The starting design is a nanobody directed at a DUF2188 domain-containing protein from Pseudoxanthomonas, and the model finds no settled way for it to sit on that target. Every structure here is computed, and the effect of each replacement is inferred from a predicted complex rather than measured.

Target: MMTFDLFHAPAQDGLYALSINESPPLHFASRGAALSYAVKLATQRQQQGLDYAINIEGGDGRWRLFEGWRLCA

Starting nanobody: QVQLQESGGGSVQAGGSLRLSCVASGSTFSLMNFDWYRQAPGKQRELVAGINPGGGTKYGDFVKGRFTISRDNAKNTVYLQMDSLKPEDTAVYYCAAWYLSSSYGLFEYWGHGTQVTVSS

Predicted starting complex, target first:
């Protein structure tokens, strides 16, 4: 399972953090850029029939989960 | 664009059952992931169940085997069968759909919600 965590609040000086699994966060100029990167990698996993999860933190502190399990043919 | 319409909500006594339906209009139903969320007054919205294009399912911890999500691609409809209902299940239930595109990002659509009320 590859998990993407997209935080709502900017981290370091207005940069948006994306965590992949429990690795140190990657930083992006916008939430859109961070999301695009996560979607690119998640789509590659989907094409390989592998699991993924995208967690997006809302402004209310609640997380929305977009979970892709294996896709059957 | 995709539009989602929920139905099947209503009032029921504790221990009863309801079946929610979510009809999707537009193309691409078979490619989409579908989730049911619920929100009770004064509470945060929470995931109830999800189903992917291949039929894989997920459930919130509070479900404990009482609810079943399913999809019928021929009818462009997603169902939530809710059994052994409790007063704590009282909420507005929302259908959501989403799809990933490596070229265009994440697409997400929401229904307007249907009220479920469970009396003790």
């Amino acid at each position: 399972m590859m998990t993407f965590d997209l935080f709502h609040a900017p981290a370091q000086d207005g940069l948006y953090a994306l965590s992949i699994n429990e690795s140190p966060p990657l930083h992006f100029a916008s939430r859109g850029a961070a999301l695009s990167y996560a979607v690119k990698l998640a789509t590659q996993r989907q094409q390989q029939g592998l699991d993924y999860a995208i967690n997006i933190e809302g402004g209310d502190g609640r997380w929305r989960l977009f979970e892709g399990w294996r896709l059957c043919a | 664009q995709v539009q989602l319409q929920e139905s099947g909500g209503g009032s029921v006594q504790a221990g009863g059952s309801l079946r929610l339906s979510c009809v999707a209009s537009g193309s691409t139903f078979s490619l989409m992931n579908f989730d049911w969320y619920r929100q009770a007054p004064g509470k945060q919205r929470e995931l109830v169940a999800g189903i992917n294009p291949g039929g894989g399912t997920k459930y919130g911890d509070f479900v404990k085997g009482r609810f079943t999500i399913s999809r019928d691609n021929a009818k462009n409809t997603v169902y939530l069968q809710m059994d052994s209902l409790k007063p704590e299940d009282t909420a507005v239930y929302y259908c959501a759909a989403w799809y990933l595109s490596s070229s265009y990002g994440l697409f997400e659509y929401w229904g307007h919600g249907t009220q479920v009320t469970v009396s003790s």

Numbering is sequential along each chain and follows no antibody scheme. Each step modifies the best design so far, the incumbent, and is compared with it. Replacements always belong to the binder.

Step 1 is p.Asn52Arg in CDR2, where the asparagine has no contacts that can be assigned. The replacement leaves the nanobody a stronger predicted binder and becomes the incumbent. A pose emerges in which Arg52 hydrogen-bonds to the backbone of target Glu67 and rests against target Trp69. Arginine probably suits this spot because it can lie along an aromatic ring while donating a hydrogen bond from its tip.

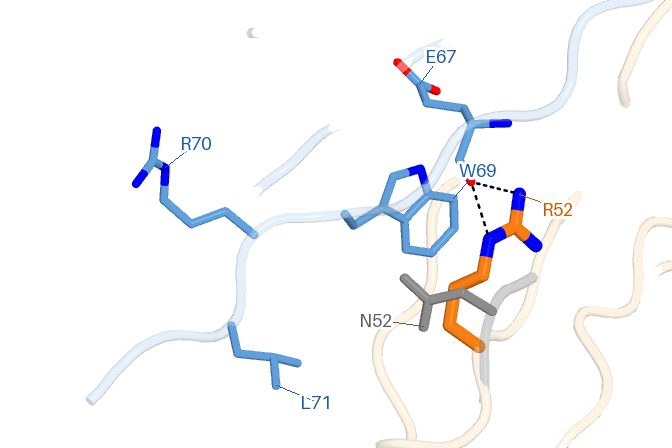
Close-up of p.Asn52Arg with target Glu67, Trp69, Arg70 and Leu71; the old side chain is gray, the new one orange and target residues blue. In every panel, a dashed line is a polar contact in that particular model; the discussion ignores those that don't recur across predictions.

Step 2 is p.Trp98Val in CDR3. The tryptophan lies against target Tyr52, Phe66 and Glu67. In the model, the replacement appears to impair binding, and Trp98 stays. The variant cannot be placed reliably, perhaps because valine is too small to cover this partly aromatic strand surface.

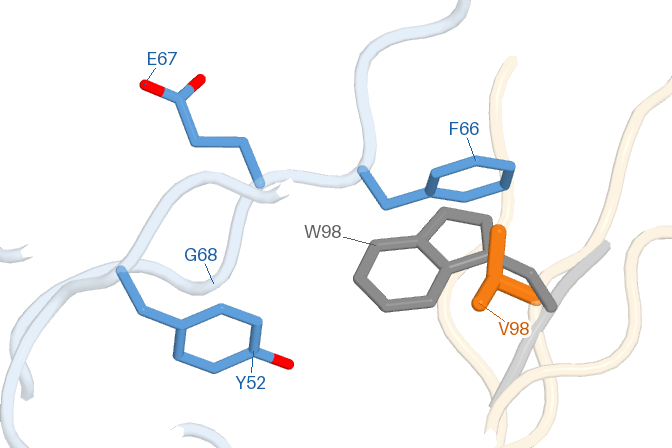
Close-up of p.Trp98Val with target Tyr52, Phe66, Glu67 and Gly68.

Step 3 is p.Gly56Asp + p.Leu100Tyr. Gly56 in CDR2 grazes target Trp69, while Leu100 in CDR3 nestles among target Val39, Ala42 and Tyr52. Against the incumbent, the pair is a large predicted regression and is dropped. The pose becomes uncertain. Tyrosine may crowd the space between helix and strand, or aspartate may disturb CDR2; the effects cannot be separated.

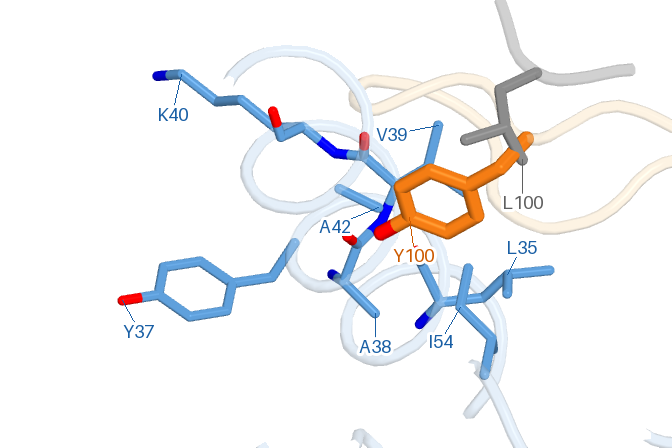
Close-up of p.Leu100Tyr with target Leu35, Val39, Ala42 and Ile54.

Step 4, p.Arg52Tyr, replaces the side chain that bonds to the target's Glu67 backbone and leans on its Trp69. This leaves a weaker predicted binder, so arginine remains. No dependable pose results. An aromatic partner for the tryptophan seems insufficient, possibly because a rigid ring cannot reproduce arginine's bonding geometry.

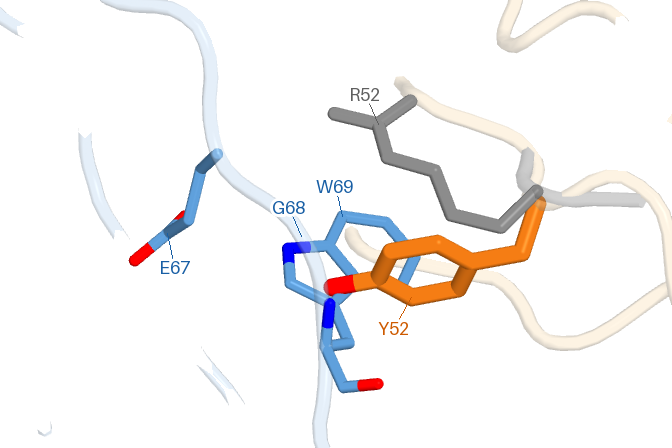
Close-up of p.Arg52Tyr with target Glu67, Gly68 and Trp69.

Step 5 is p.Tyr104Gly, at a CDR3 residue with no consistent target contact. It appears to improve computed binding greatly and is carried forward. Gly104 brushes target Leu35, Ser36, Val39 and Lys40. Elsewhere, binder Ser101 gains a backbone hydrogen bond to target Thr43, and binder Leu106 settles against target Val39. Shedding the ring, or gaining glycine's backbone freedom, probably lets the loop approach the helix, so that the benefit comes through neighboring residues.

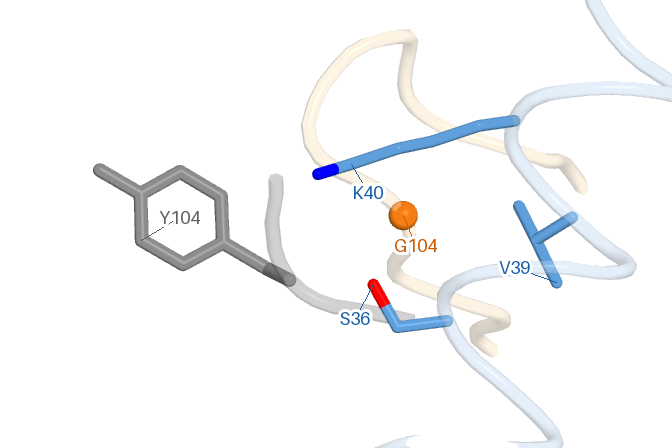
Close-up of p.Tyr104Gly with target Ser36, Val39 and Lys40.

Step 6 is p.Arg52Ser + p.Ser103Phe. Arg52 still engages target Glu67 and Trp69, and Ser103 in CDR3 skims target Ser36 and Lys40. The prediction is a steep regression from the incumbent, and neither replacement is kept. The binder has no clear placement. Serine lacks arginine's reach and phenylalanine adds bulk beside the helix, so either could be responsible.

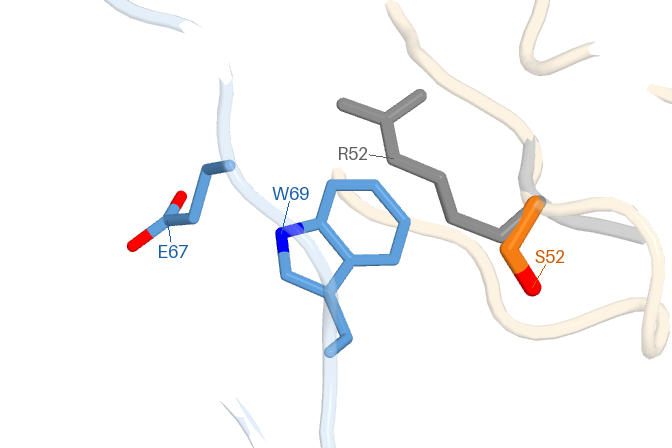
Close-up of p.Arg52Ser with target Glu67 and Trp69.

Step 7 is p.Gly54Ser + p.Ser102Gly. Gly54 in CDR2 lightly meets target Leu71, and Ser102 in CDR3 just reaches target Lys40 and Thr43. Together they leave a much weaker predicted binder, which is set aside. The pose is unresolved. Such faint contacts do not explain the loss, though adding or removing glycine can alter a loop's preferred shape.

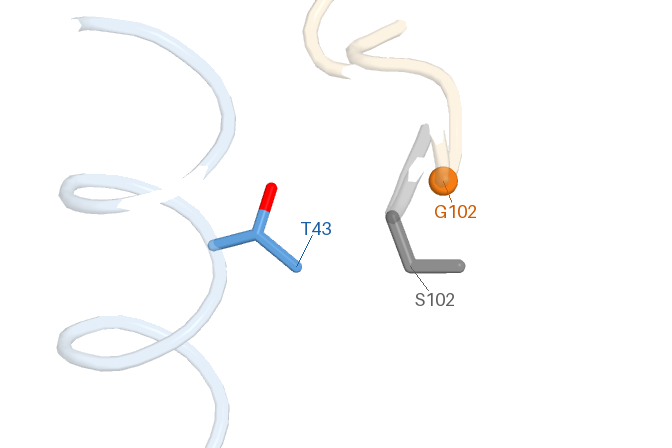
Close-up of p.Ser102Gly with target Thr43.

Step 8 is p.Glu108Lys in CDR3. The glutamate forms a salt bridge with target Arg64 and lies against target Phe66. The charge reversal appears to impair modelled binding, and Glu108 is retained. Lys108 keeps the Phe66 contact but loses the salt bridge, which suggests that a negative charge facing Arg64 contributes beyond packing alone.

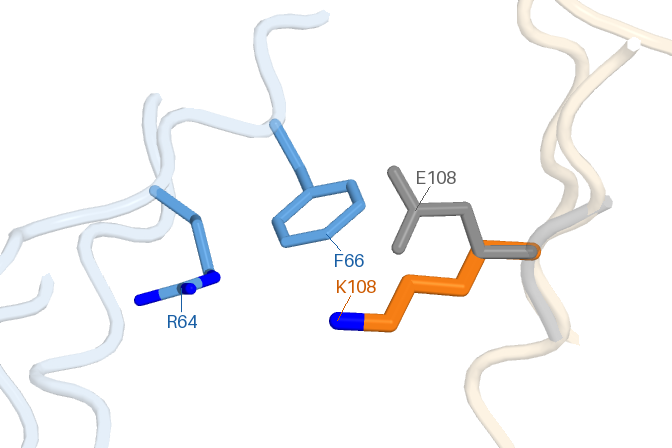
Close-up of p.Glu108Lys with target Arg64 and Phe66.

Step 9, p.Ser102Leu, changes only the serine at the fringe of target Lys40 and Thr43. It registers as a large predicted regression, and the incumbent stands. The model no longer settles on a pose. A branched hydrophobic side chain may fit poorly against this polar part of the helix.

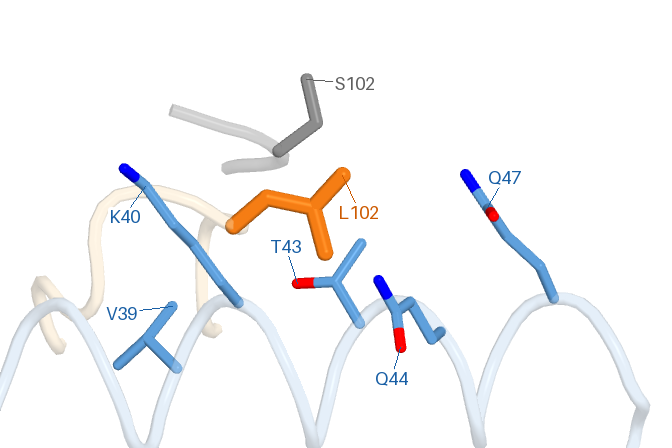
Close-up of p.Ser102Leu with target Lys40, Thr43, Gln44 and Gln47.

Step 10 is p.Arg52Asn + p.Glu108Asp, altering the binder's links to target Glu67 and Trp69 and to target Arg64 and Phe66. The pair leaves a far weaker binder in the prediction and is discarded. No reliable pose remains. Restoring asparagine undoes the gain of step 1, while aspartate keeps its charge but may fall short of Arg64; its own cost is not isolated.

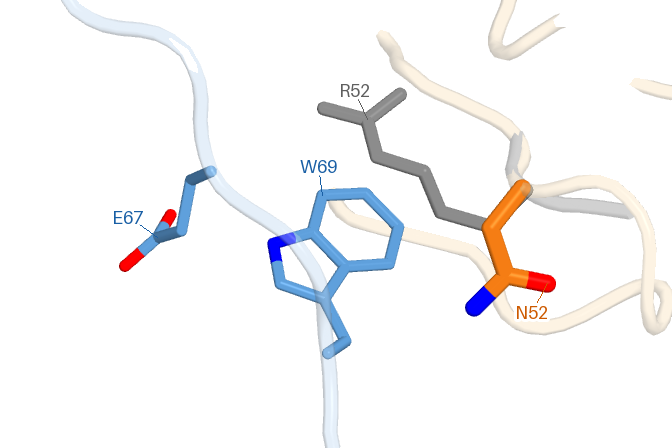
Close-up of p.Arg52Asn with target Glu67 and Trp69.

Step 11 is p.Gly105Asn, where the CDR3 glycine grazes target Val39. It appears to have essentially no effect on predicted binding, and the incumbent keeps Gly105. Asn105 makes the same slight contact, so this position seems to have room for a modest polar side chain without profiting from it.

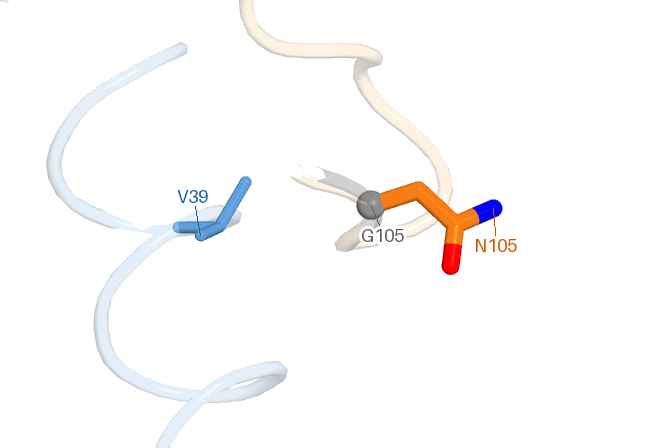
Close-up of p.Gly105Asn with target Val39.

Step 12 is p.Gly50Val + p.Gly104Pro. Gly50 in CDR2 is in marginal contact with target Trp69, and Gly104 skims target Leu35, Ser36, Val39 and Lys40. The computed result is a severe regression, and both glycines stay. The placement is again unclear. Proline could forbid the loop shape that glycine permits, or valine could crowd the target tryptophan.

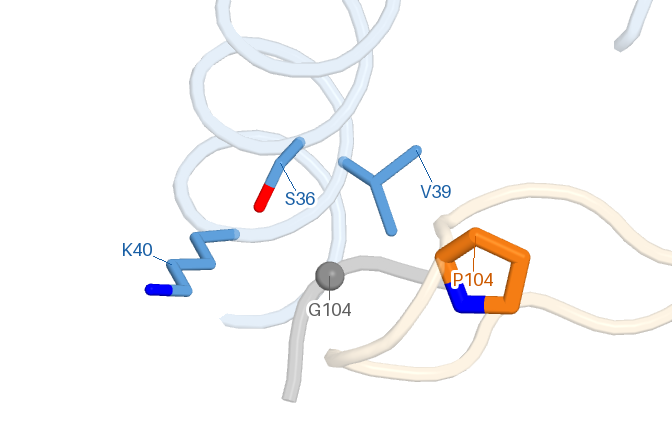
Close-up of p.Gly104Pro with target Ser36, Val39 and Lys40.

Step 13 is p.Lys58Trp + p.Trp98Ile. Lys58 in CDR2 makes a salt bridge with target Glu67 and leans on target Trp69; Trp98 covers target Tyr52, Phe66 and Glu67. These leave a much weaker predicted binder and are not adopted. The variant has no trustworthy pose. Losing the ring at 98 echoes step 2, but the bulky, uncharged residue at 58 may share responsibility.

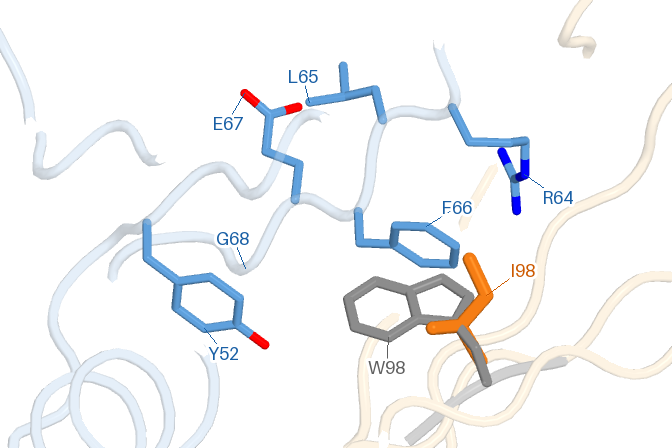
Close-up of p.Trp98Ile with target Tyr52, Phe66 and Glu67.

Step 14 is p.Arg52Gln, again at the residue that meets target Trp69 and the Glu67 backbone. It appears to impair predicted binding, so Arg52 stays. Gln52 still rests on Trp69, but its hydrogen bond goes to that residue's backbone instead. Arginine's extra length or its charge probably matters, since packing and a substitute bond do not match it.

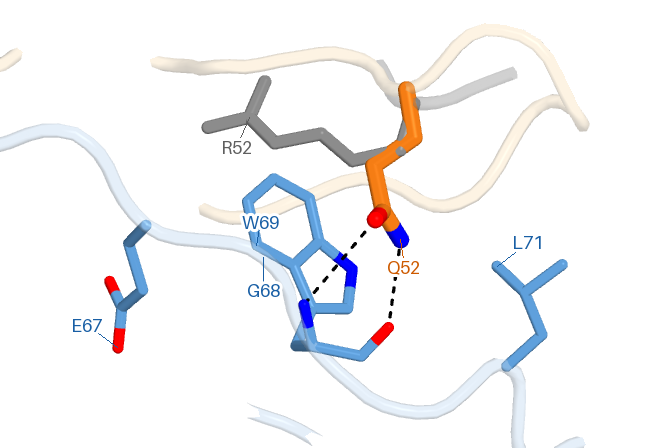
Close-up of p.Arg52Gln with target Glu67, Gly68, Trp69 and Leu71.

Step 15 is p.Trp98Tyr + p.Leu106Pro. Trp98 sits on target Tyr52, Phe66 and Glu67, and Leu106 bridges target Val39 and Phe66. Relative to the incumbent, this is a large modelled regression and goes no further. The pose is indeterminate. Tyrosine offers a smaller ring, while proline shortens a hydrophobic contact and constrains the backbone; neither can be singled out.

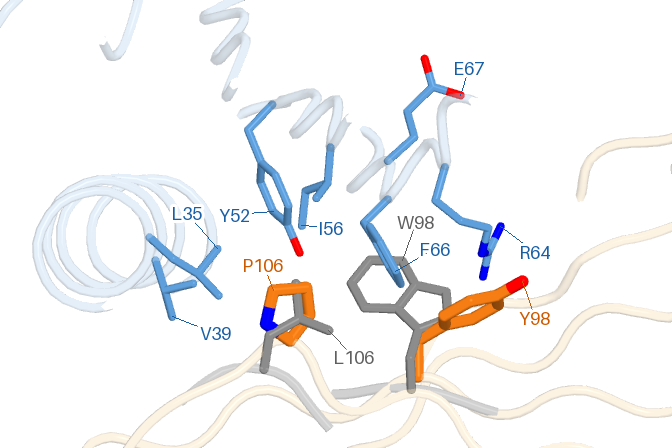
Close-up of p.Trp98Tyr + p.Leu106Pro with target Val39, Tyr52, Phe66 and Glu67.

Step 16 is p.Leu100Gln. The leucine now fits among target Val39, Ala42, Tyr52 and Ile54. The replacement leaves a far weaker predicted binder, and Leu100 is kept. The model cannot position the variant with confidence. Glutamine is similar in size, so the likely problem is a polar amide in a hydrophobic pocket.

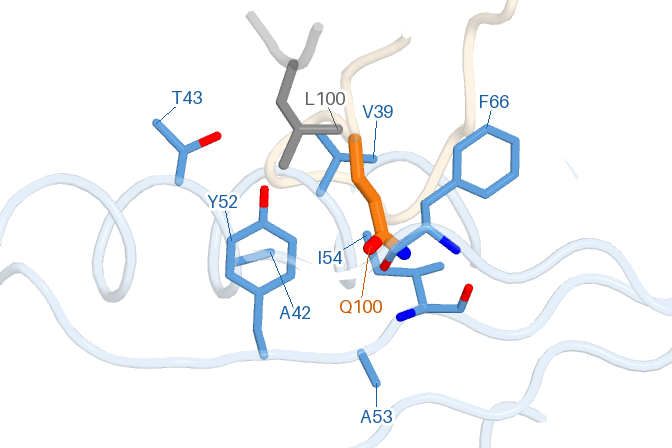
Close-up of p.Leu100Gln with target Val39, Ala42, Tyr52 and Ile54.

Step 17 is p.Arg52Asn + p.Ser101Thr. Arg52 contacts target Glu67 and Trp69, and Ser101 in CDR3 has its backbone hydrogen bond to target Thr43. The pair appears to impair computed binding and is dropped. Asn52 bonds to the target's Trp69 backbone but does not pack against that residue. Thr101 only grazes target Val39 and Thr43, and binder Leu100 loses target Ala42. Earlier steps make the missing arginine a plausible cause, though both sites change.

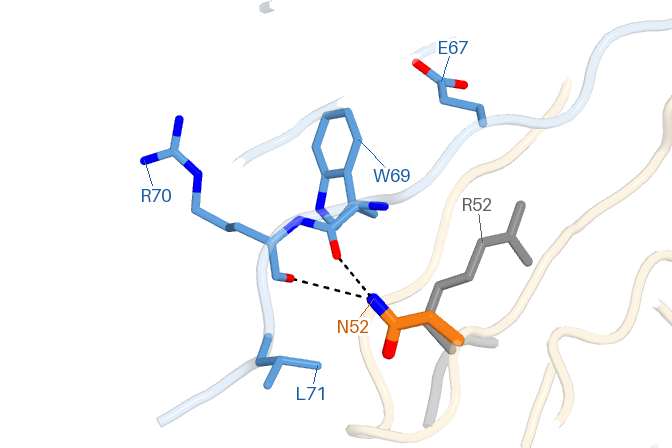
Close-up of p.Arg52Asn with target Glu67, Trp69, Arg70 and Leu71.

Step 18, p.Arg52Thr, alters just the side chain spanning target Glu67 and Trp69. The prediction shows a large regression from the incumbent, which is unchanged. No stable placement emerges. Short, branched threonine presumably cannot supply both the backbone bond and the packing.

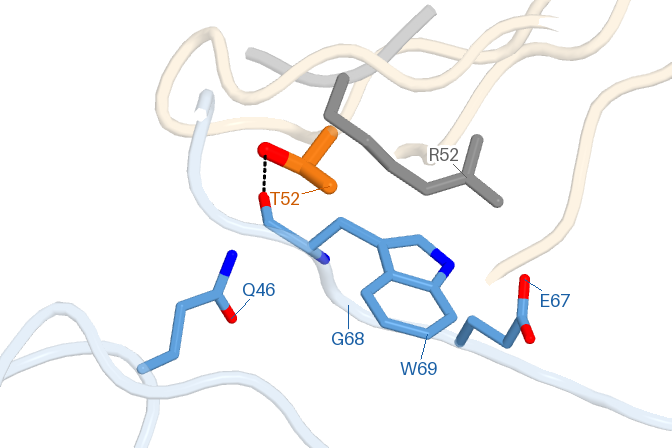
Close-up of p.Arg52Thr with target Glu67, Gly68 and Trp69.

Step 19 is p.Lys58Arg + p.Ser101Thr. Lys58 pairs with target Glu67 and rests on target Trp69, while Ser101 makes a backbone hydrogen bond to target Thr43. The pair leaves a stronger predicted binder and becomes the incumbent. Arg58 keeps the Trp69 packing without the salt bridge, and Thr101 brushes target Val39 and Thr43 without the hydrogen bond. These contacts do not explain the gain. Arginine's flat tip may suit the tryptophan better, but neither replacement is tested alone.

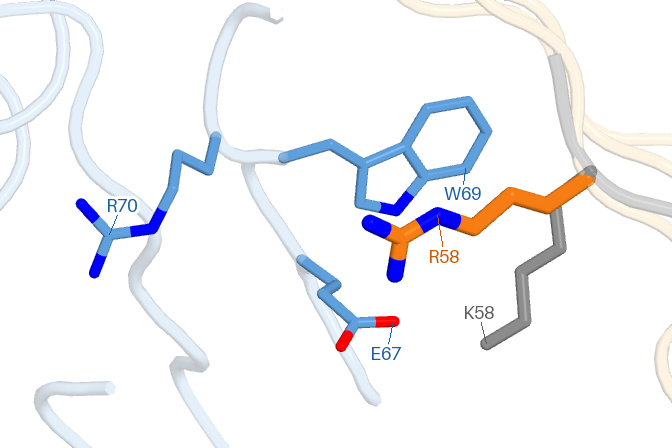
Close-up of p.Lys58Arg with target Glu67, Trp69 and Arg70.

The best design overall is this last incumbent, p.Asn52Arg + p.Lys58Arg + p.Ser101Thr + p.Tyr104Gly. It is predicted to bind far better than the start, although confidence in its interface is only moderate.

Final nanobody: QVQLQESGGGSVQAGGSLRLSCVASGSTFSLMNFDWYRQAPGKQRELVAGIRPGGGTRYGDFVKGRFTISRDNAKNTVYLQMDSLKPEDTAVYYCAAWYLTSSGGLFEYWGHGTQVTVSS

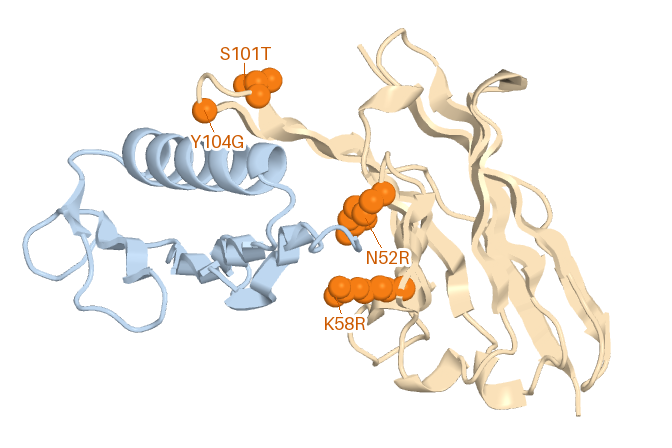
The final complex, with the target pale blue, the binder pale orange and side chains that differ from the start as orange spheres.

The predictions favor a binder that covers the hydrophobic surface between the target's helix and strands. Binder position 100 favors leucine, against target Val39, Ala42, Thr43, Tyr52 and Ile54. Position 98 favors tryptophan, over target Tyr52, Phe66 and Glu67. Binder Leu106 adds packing on target Val39 and Phe66, though it is never varied alone.

Around that core, the model prefers arginine at binder position 52 to every alternative tried, reaching both the target's Glu67 backbone and Trp69. Binder Arg58 also meets Trp69, but shares its credit with Thr101. Target Arg64 favors an acidic partner, binder Glu108, and also hydrogen-bonds to framework Tyr37, which is untested.

Beside the helix, the predictions favor small binder residues, notably glycine at 104 and serine at 102, while 105 tolerates asparagine. They argue against tyrosine at 104, leucine at 102, a polar amide at 100, a small aliphatic residue at 98, a positive charge at 108 and giving up the arginine at 52.